Mutating a nanobody against a fructose-specific IIB protein

The target was the fructose-specific phosphotransferase system component IIB from Lactobacillaceae.

Target sequence: MEVNVPAKTRDDVLHYLANMAVKDGLATDADAIFKKYVAREEEGSTGMEKGIAIPHAQDETIKRSAMLILHLAQPVEWKTFDGKPVNAVISFLIPEHDSGSHLKYLSNTAKLLTHEDFVKSFQAAQTPDALYDLFNR

Starting nanobody, numbered sequentially along the chain: QVQLQESGGGLVQPGGSLRLSCAASGSIENIIYMGWYRQPPGKQREWVATILVSGKTFYADSVKGRFAISRDNAKNTVYLQMNDLKPEDTAVYYCNAWTIAGTSWGQGTQVTVSS

Modelled complex:
């Protein structure tokens, strides 16, 4: 989980996530991950509401399912349901041949983000400990 | 995988109404939201409306107050009620379903608003 992430554009955010995935040992090819992020955004933007985006990628270079959380230093323009820019990112990494159980876990997590009370709590969580407590309650 | 089947399109006069339906099947428990897009003749596909699994709805400015999106969970079907239709609403209307694994699209249904 990272805070005050510097990024100016949506693609800057997606590059940051792809590089973070490789740096953290979750994936082996940052360019491949970035291209999958972009391809998924082009199928239908992952920008939600209240400054949240949920970009995700599925690729054979991803070693295991993971959730990456960023709080951005500045709002970034992104297609969203309410027209507001994105200030927080919850990203999912999915192995190419993932089982249904990992997909169900990630889907259930994403469903929490459709509820305003959870989104408000997520936006208020400004430390790694606060984020940990929110996702483990 | 989620499969989507649209219905309800047709020819209607200005000021008329239509209701589009989008039936979802397959791994429907993975759907985070469903929505409608449209592609007017000679133009790019544009967003119309979205309904989240929580029930919250969103609309493009061009359709607010005239269109209503709703969901019948028992039938796994999303509806787009279109009222006060105008010639500029003429388009192929596509349903989609968004999941973490990807987005599913229907085949499209034609709506033509003409006198």
């Amino acid at each position: 989980m990272e805070v005050n992430v510097p990024a100016k554009t949506r693609d800057d955010v997606l590059h940051y996530l792809a590089n973070m995935a490789v740096k953290d040992g979750l994936a082996t090819d940052a360019d491949a991950i970035f291209k999958k992020y972009v391809a998924r955004e082009e199928e239908g933007s992952t920008g939600m509401e209240k400054g949240i985006a949920i970009p995700h990628a599925q690729d054979e270079t991803i070693k295991r399912s993971a959730m990456l959380i960023l709080h951005l230093a500045q709002p970034v323009e992104w297609k969203t349901f309410d027209g507001k820019p994105v200030n927080a990112v919850i990203s999912f990494l999915i192995p190419e041949h993932d089982s249904g159980s990992h997909l169900k876990y990630l889907s259930n997590t994403a469903k929490l983000l459709t509820h305003e009370d959870f989104v408000k709590s997520f936006q208020a969580a400004q430390t790694p400990d606060a984020l940990y407590d929110l996702f483990n309650r | 995988q989620v499969q989507l089947q649209e219905s309800g399109g047709g020819l209607v006069q200005p000021g008329g109404s239509l209701r589009l339906s989008c039936a979802a099947s397959g791994s429907i428990e993975n759907i985070i939201y469903m929505g409608w897009y449209r592609q007017p003749p000679g133009k790019q596909r544009e967003w119309v409306a979205t309904i989240l699994v929580s029930g919250k709805t969103f609309y493009a400015d061009s359709v607010k107050g005239r269109f209503a999106i709703s969901r019948d969970n028992a039938k796994n079907t999303v509806y787009l009620q279109m009222n006060d239709l105008k010639p500029e609403d003429t388009a192929v209307y596509y349903c989609n379903a968004w999941t973490i694994a990807g987005t599913s699209w229907g085949q499209g249904t034609q709506v033509t608003v003409s006198s």

All structures and outcomes below are unverified computer predictions, not measurements.

The first mutant was I32T, in CDR1, where the binder's Ile32 lay against the target's Ser107, Ala110 and Lys111. When introduced into this binder, I32T had little predicted effect on binding. The smaller threonine kept only Ala110, suggesting that the other contacts mattered little. The starting design remained the baseline, the best design so far.

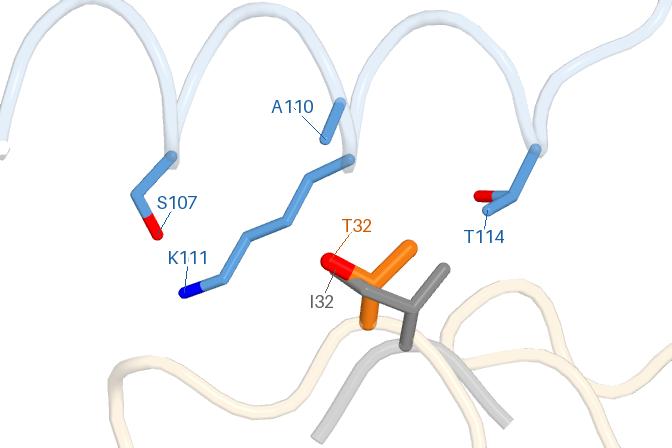
I32T, with the old side chain in gray, the new one in orange, and the target's Ser107, Ala110, Lys111 and Thr114 in blue. Only one of the repeated predictions is pictured each time, with dashes for its possible hydrogen bonds; the text follows the consensus of the predictions, so the two can differ.

I32L replaced the same isoleucine with its isomer. When it came to this mutation, predicted binding stayed about where it was, and so did the baseline. Leucine reached the target's Ala110 and Lys111, while the binder's CDR3 traded some packing for a backbone hydrogen bond. Position 32 seemed to have some latitude.

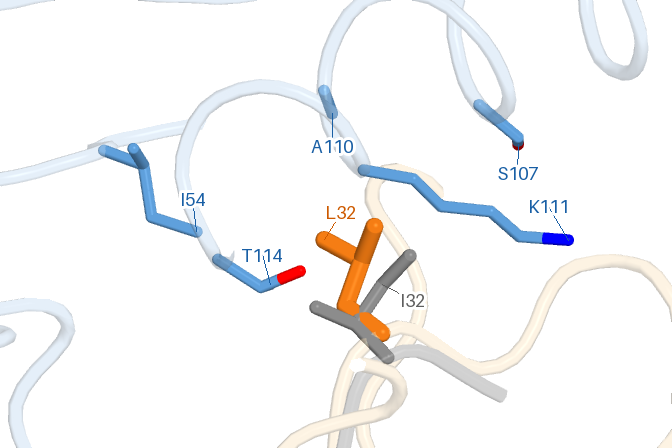
I32L near the target's Ser107, Ala110 and Lys111.

S54L and F58W came together in CDR2. The binder's Ser54 had hydrogen-bonded to the backbone of the target's Thr114, and Phe58 had rested on the target's Glu49 and Phe81. This variant was predicted to bind worse and was dropped. It had no reliable placement on the target. Leucine cannot make serine's side-chain hydrogen bond and tryptophan may have been too bulky, but either could have been responsible.

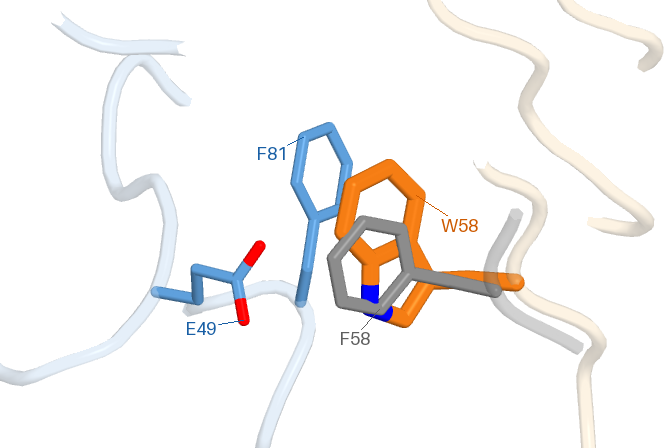
F58W beside the target's Glu49 and Phe81.

N30T and F58M changed a CDR1 asparagine that only grazed the target's Ser107, along with that same phenylalanine. In this variant, the modelled interaction was weakened and its geometry uncertain, so the baseline stood. A flexible methionine may be a poor substitute for a flat ring against the target's Phe81, though N30T could also have contributed.

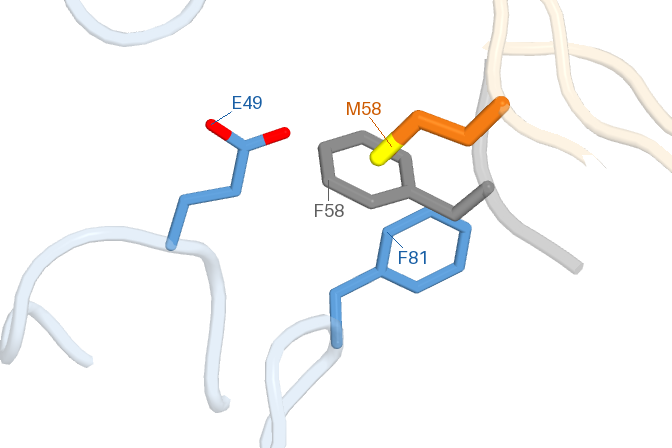
F58M with the target's Glu49 and Phe81.

T50A, S54R and T103K altered the binder's Thr50, which touched the target's Phe81, Ser54 at the target's Thr114, and Thr103 in CDR3, which hydrogen-bonded to the target's Arg40. Together they made predicted binding far weaker and were discarded. No dependable complex emerged. A lysine beside Arg40 could have been repelled, but the effects could not be separated.

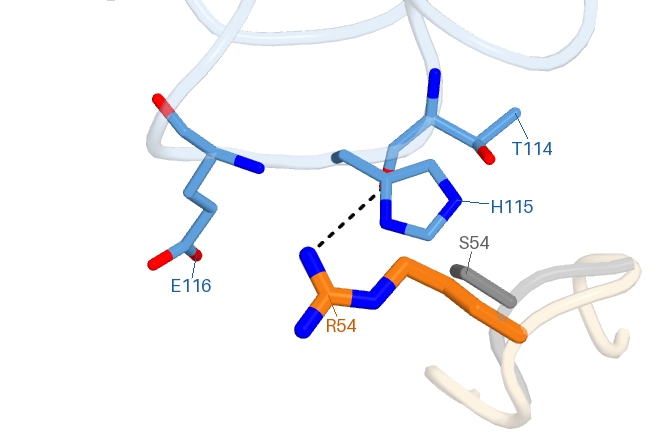
S54R near the target's Thr114, His115 and Glu116.

Next came L52F and I100D. Leu52, in CDR2, had touched the target's Phe81 and Thr114. Ile100, in CDR3, had nestled among the target's Phe92, Ile94, Leu103, Leu106 and Ala110, its backbone hydrogen-bonded to His56. Introduced together, these mutations severely impaired predicted binding and were not kept. The binder's position became uncertain. Burying a charge among greasy side chains is costly, which made Asp100 the likelier culprit.

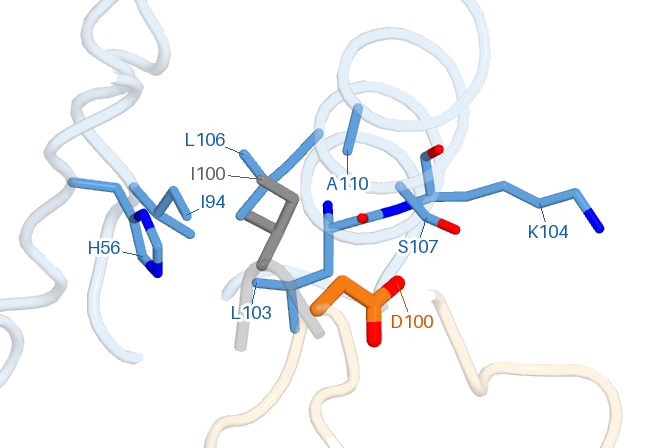
I100D among the target's His56, Ile94, Leu103 and Leu106.

S54D changed only the serine bonded to the target's Thr114. Here predicted binding got worse, with no clear docking arrangement, and the baseline held. Aspartate cannot donate a hydrogen bond as a hydroxyl does, and it adds bulk and charge, so the site probably suited serine's size and chemistry.

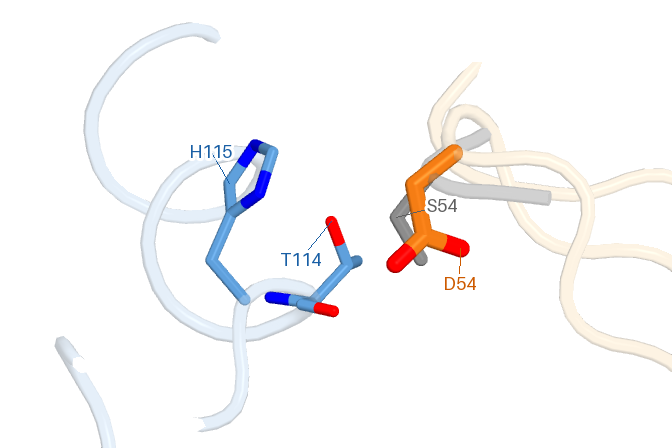
S54D beside the target's Thr114 and His115.

I100H and T103H replaced the binder's isoleucine in the hydrophobic pocket and its threonine at the target's Arg40. The resulting variant was expected to bind far worse and was set aside. It could not be placed with confidence. A polar ring plausibly fitted the pocket badly, although the change at 103 may have hurt too.

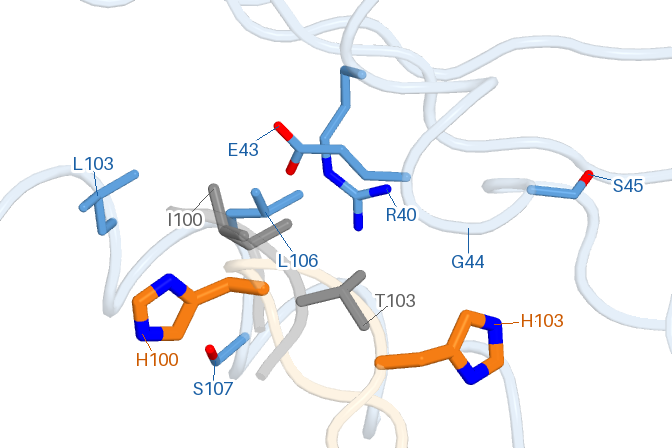
I100H and T103H near the target's Arg40, Glu43, Leu103 and Leu106.

G102L added a side chain to a CDR3 glycine that just brushed the target's Arg40 and Glu43. In this variant, the predicted interaction was roughly preserved, and the baseline did not change. Leucine found no lasting partner on the target, so there seemed to be room here but little to grip.

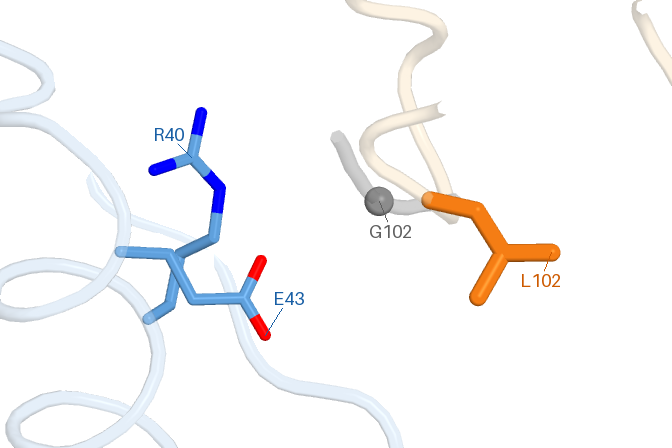
G102L near the target's Arg40 and Glu43.

N30D, Y33F and L52I changed the binder's Asn30, at the edge of the target's Ser107, and its Tyr33 and Leu52, both against the target's Phe81. The trio made predicted binding weaker and was rejected. With no trustworthy structure, the cause remained unclear, but even conservative-looking swaps did not guarantee a safe combination.

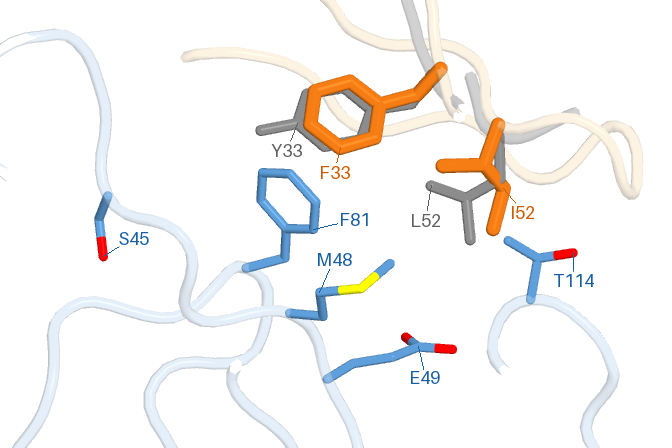
L52I and Y33F with the target's Met48, Glu49, Phe81 and Thr114.

S54T and F58L returned to the binder's serine at the target's Thr114 and its ring on the target's Glu49 and Phe81. When introduced, the pair impaired predicted binding and left the docking unresolved, so the baseline stayed. Threonine kept a hydroxyl, but its extra methyl, the loss of the ring at 58, or both may have spoiled the fit.

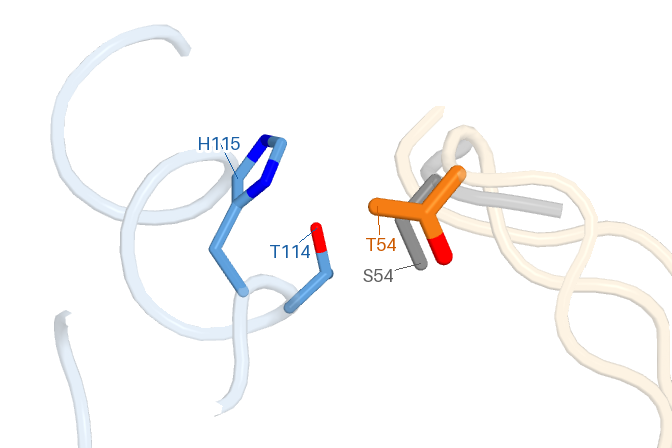
S54T next to the target's Thr114 and His115.

N30I, K56R and G102Y changed the binder's lightly engaged Asn30 and Gly102, plus Lys56 in CDR2, which formed salt bridges with the target's Glu49 and Glu116. With these three, predicted binding got better, and the mutant became the baseline. Ile30 packed against the target's Leu103 and Ser107, Arg56 kept the salt bridges, and Tyr102 made no consistent contact. Elsewhere some packing was lost, while the binder's Ala101 reached the target's Ile94 and Thr103 hydrogen-bonded to its Glu43. The hydrophobic contact at 30 was an appealing explanation, but no mutation was tested alone.

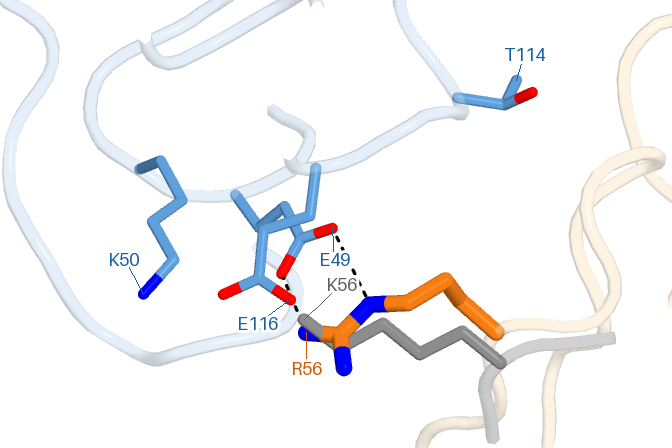
K56R with the target's Glu49, Lys50 and Glu116.

E29Q and I32V were both in CDR1. In the new baseline, Glu29 lay against the target's Lys104 and made a backbone hydrogen bond to its Lys111, while Ile32 touched its Ser107 and Ala110. This variant was predicted to bind worse and was not kept. Gln29 retained the backbone bond but left Lys104, Val32 shifted to Ala110 and Lys111, and the binder's Ile30 lost the target's Leu103. Since position 32 had tolerated other changes, removing a negative charge near lysines seemed the likelier cause.

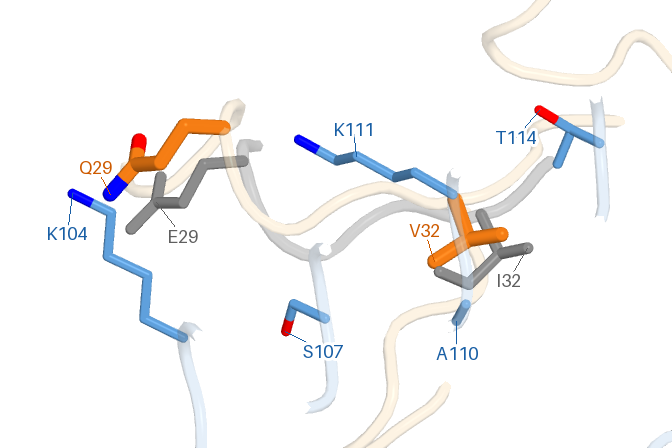
I32V and E29Q near the target's Lys104, Ser107, Ala110 and Lys111.

I100P changed only the isoleucine seated against the target's Phe92, Ile94, Leu103 and Leu106. In this variant, the predicted interaction was greatly weakened, and the baseline stood. Proline made a backbone hydrogen bond to the target's His56 and touched Leu106 and Ser107, but lost Phe92, Ile94 and Leu103. Like aspartate and histidine, it apparently could not supply the hydrophobic reach this pocket needed.

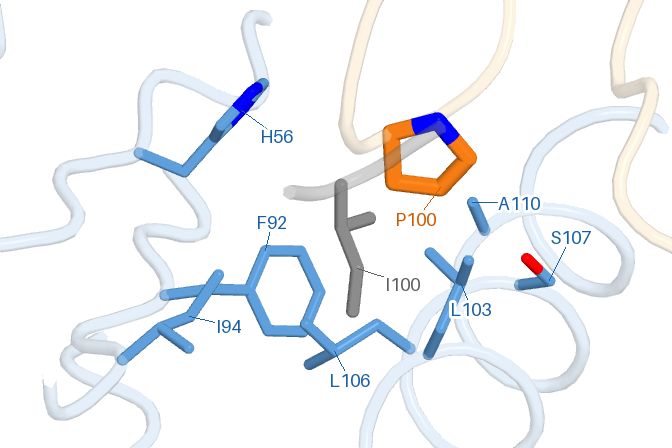
I100P among the target's His56, Phe92, Ile94, Leu103 and Leu106.

E29D and L52F shortened the binder's acid at the target's Lys104 and enlarged its leucine, by then resting on the target's Met48 and Thr114. The pair made predicted binding stronger and joined the baseline. Asp29 formed a salt bridge with Lys104 and kept the backbone bond to Lys111. Phe52 spread across Met48, Glu49, Phe81 and Thr114, although the binder's Arg56 now sat near the target's like-charged Lys50. Either mutation could have driven the gain, which also pointed to I100D as the cause of the earlier loss with L52F.

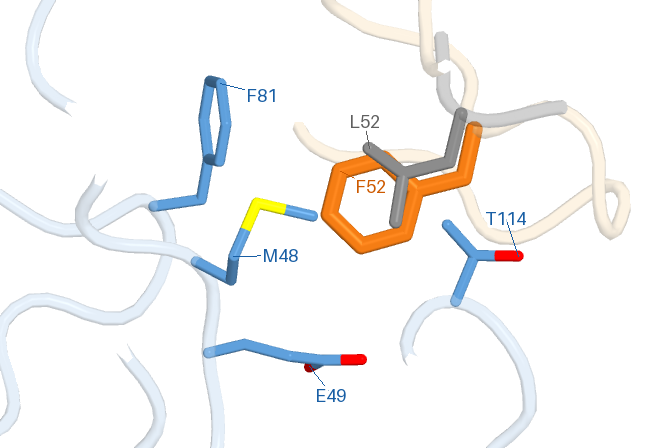
L52F against the target's Met48, Glu49, Phe81 and Thr114.

I31E, V53E and T103Y touched all three CDRs. The binder's Ile31 had skimmed the target's Lys111, Val53 had packed against its Lys111 and Thr114, and Thr103 had hydrogen-bonded to its Arg40 and Glu43. Introduced together, they sharply impaired predicted binding and were discarded. Neither glutamate formed a salt bridge with Lys111, and Glu53 lost valine's packing. Tyr103 lay on Arg40, Glu43 and Gly44 without threonine's hydrogen bonds. Any of these changes could have contributed.

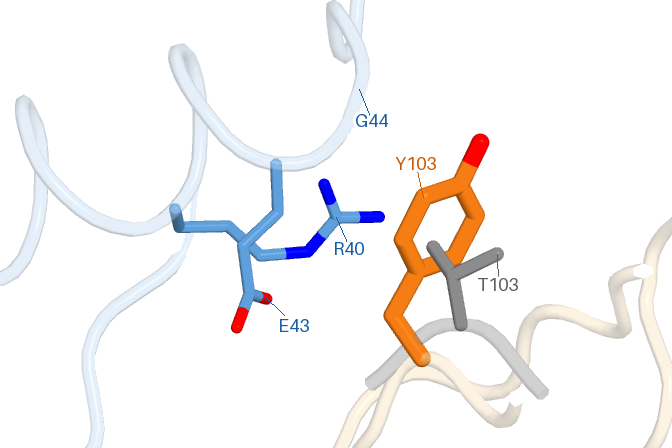
T103Y beside the target's Arg40, Glu43 and Gly44.

A101I enlarged a CDR3 alanine that touched the target's Leu103. With this mutation, predicted binding got better, and it was carried forward. Isoleucine reached both Ile94 and Leu103 on the target. Covering more of that hydrophobic patch probably outweighed the loss of the binder's Thr103 backbone bond to the target's Glu43.

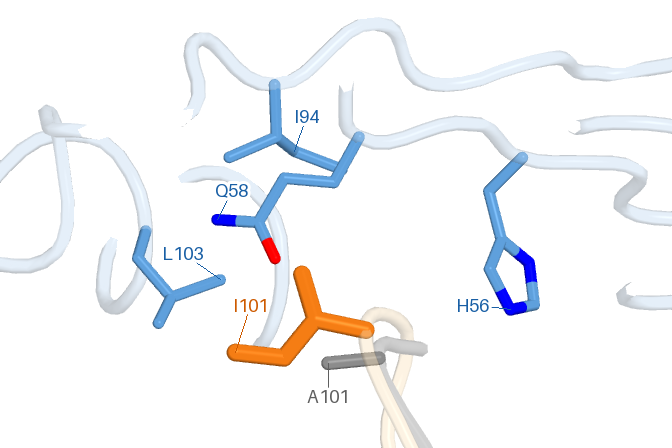
A101I with the target's His56, Gln58, Ile94 and Leu103.

That mutant was the best overall, carrying E29D, N30I, L52F, K56R, A101I and G102Y. It was predicted to bind far better than the starting design, with a confidently modelled interface.

Final sequence: QVQLQESGGGLVQPGGSLRLSCAASGSIDIIIYMGWYRQPPGKQREWVATIFVSGRTFYADSVKGRFAISRDNAKNTVYLQMNDLKPEDTAVYYCNAWTIIYTSWGQGTQVTVSS

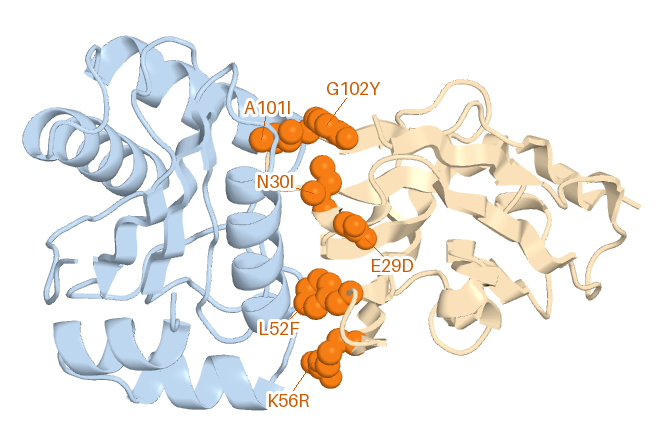
The final complex, with the target in pale blue, the binder in pale orange and the side chains that differ from the start as orange spheres.

Above all, the predictions favored branched hydrophobic side chains on the target's patch of Phe92, Ile94, Leu103 and Leu106. The binder's Ile100 filled it and Ile101 extended the coverage, with Ile30 at its edge and Trp98 on the target's nearby Ile54 and His56. Around the target's Phe81, they favored designs with aromatic rings at binder positions 33, 52 and 58, though these were never tested singly.

The favored polar contacts were a small hydroxyl at binder position 54 for the target's Thr114, an acid at 29 for its Lys104, a positive charge at 56 for its Glu49, and threonine at 103 for its Arg40. Binder positions 32 and 102 were more forgiving. The clearest things to avoid were proline at 100 and aspartate at 54. On the evidence of combined mutations, the predictions also disfavored polar or charged residues at 100, other replacements for Ser54, glutamate at 53, and changes to Phe58 or Thr103.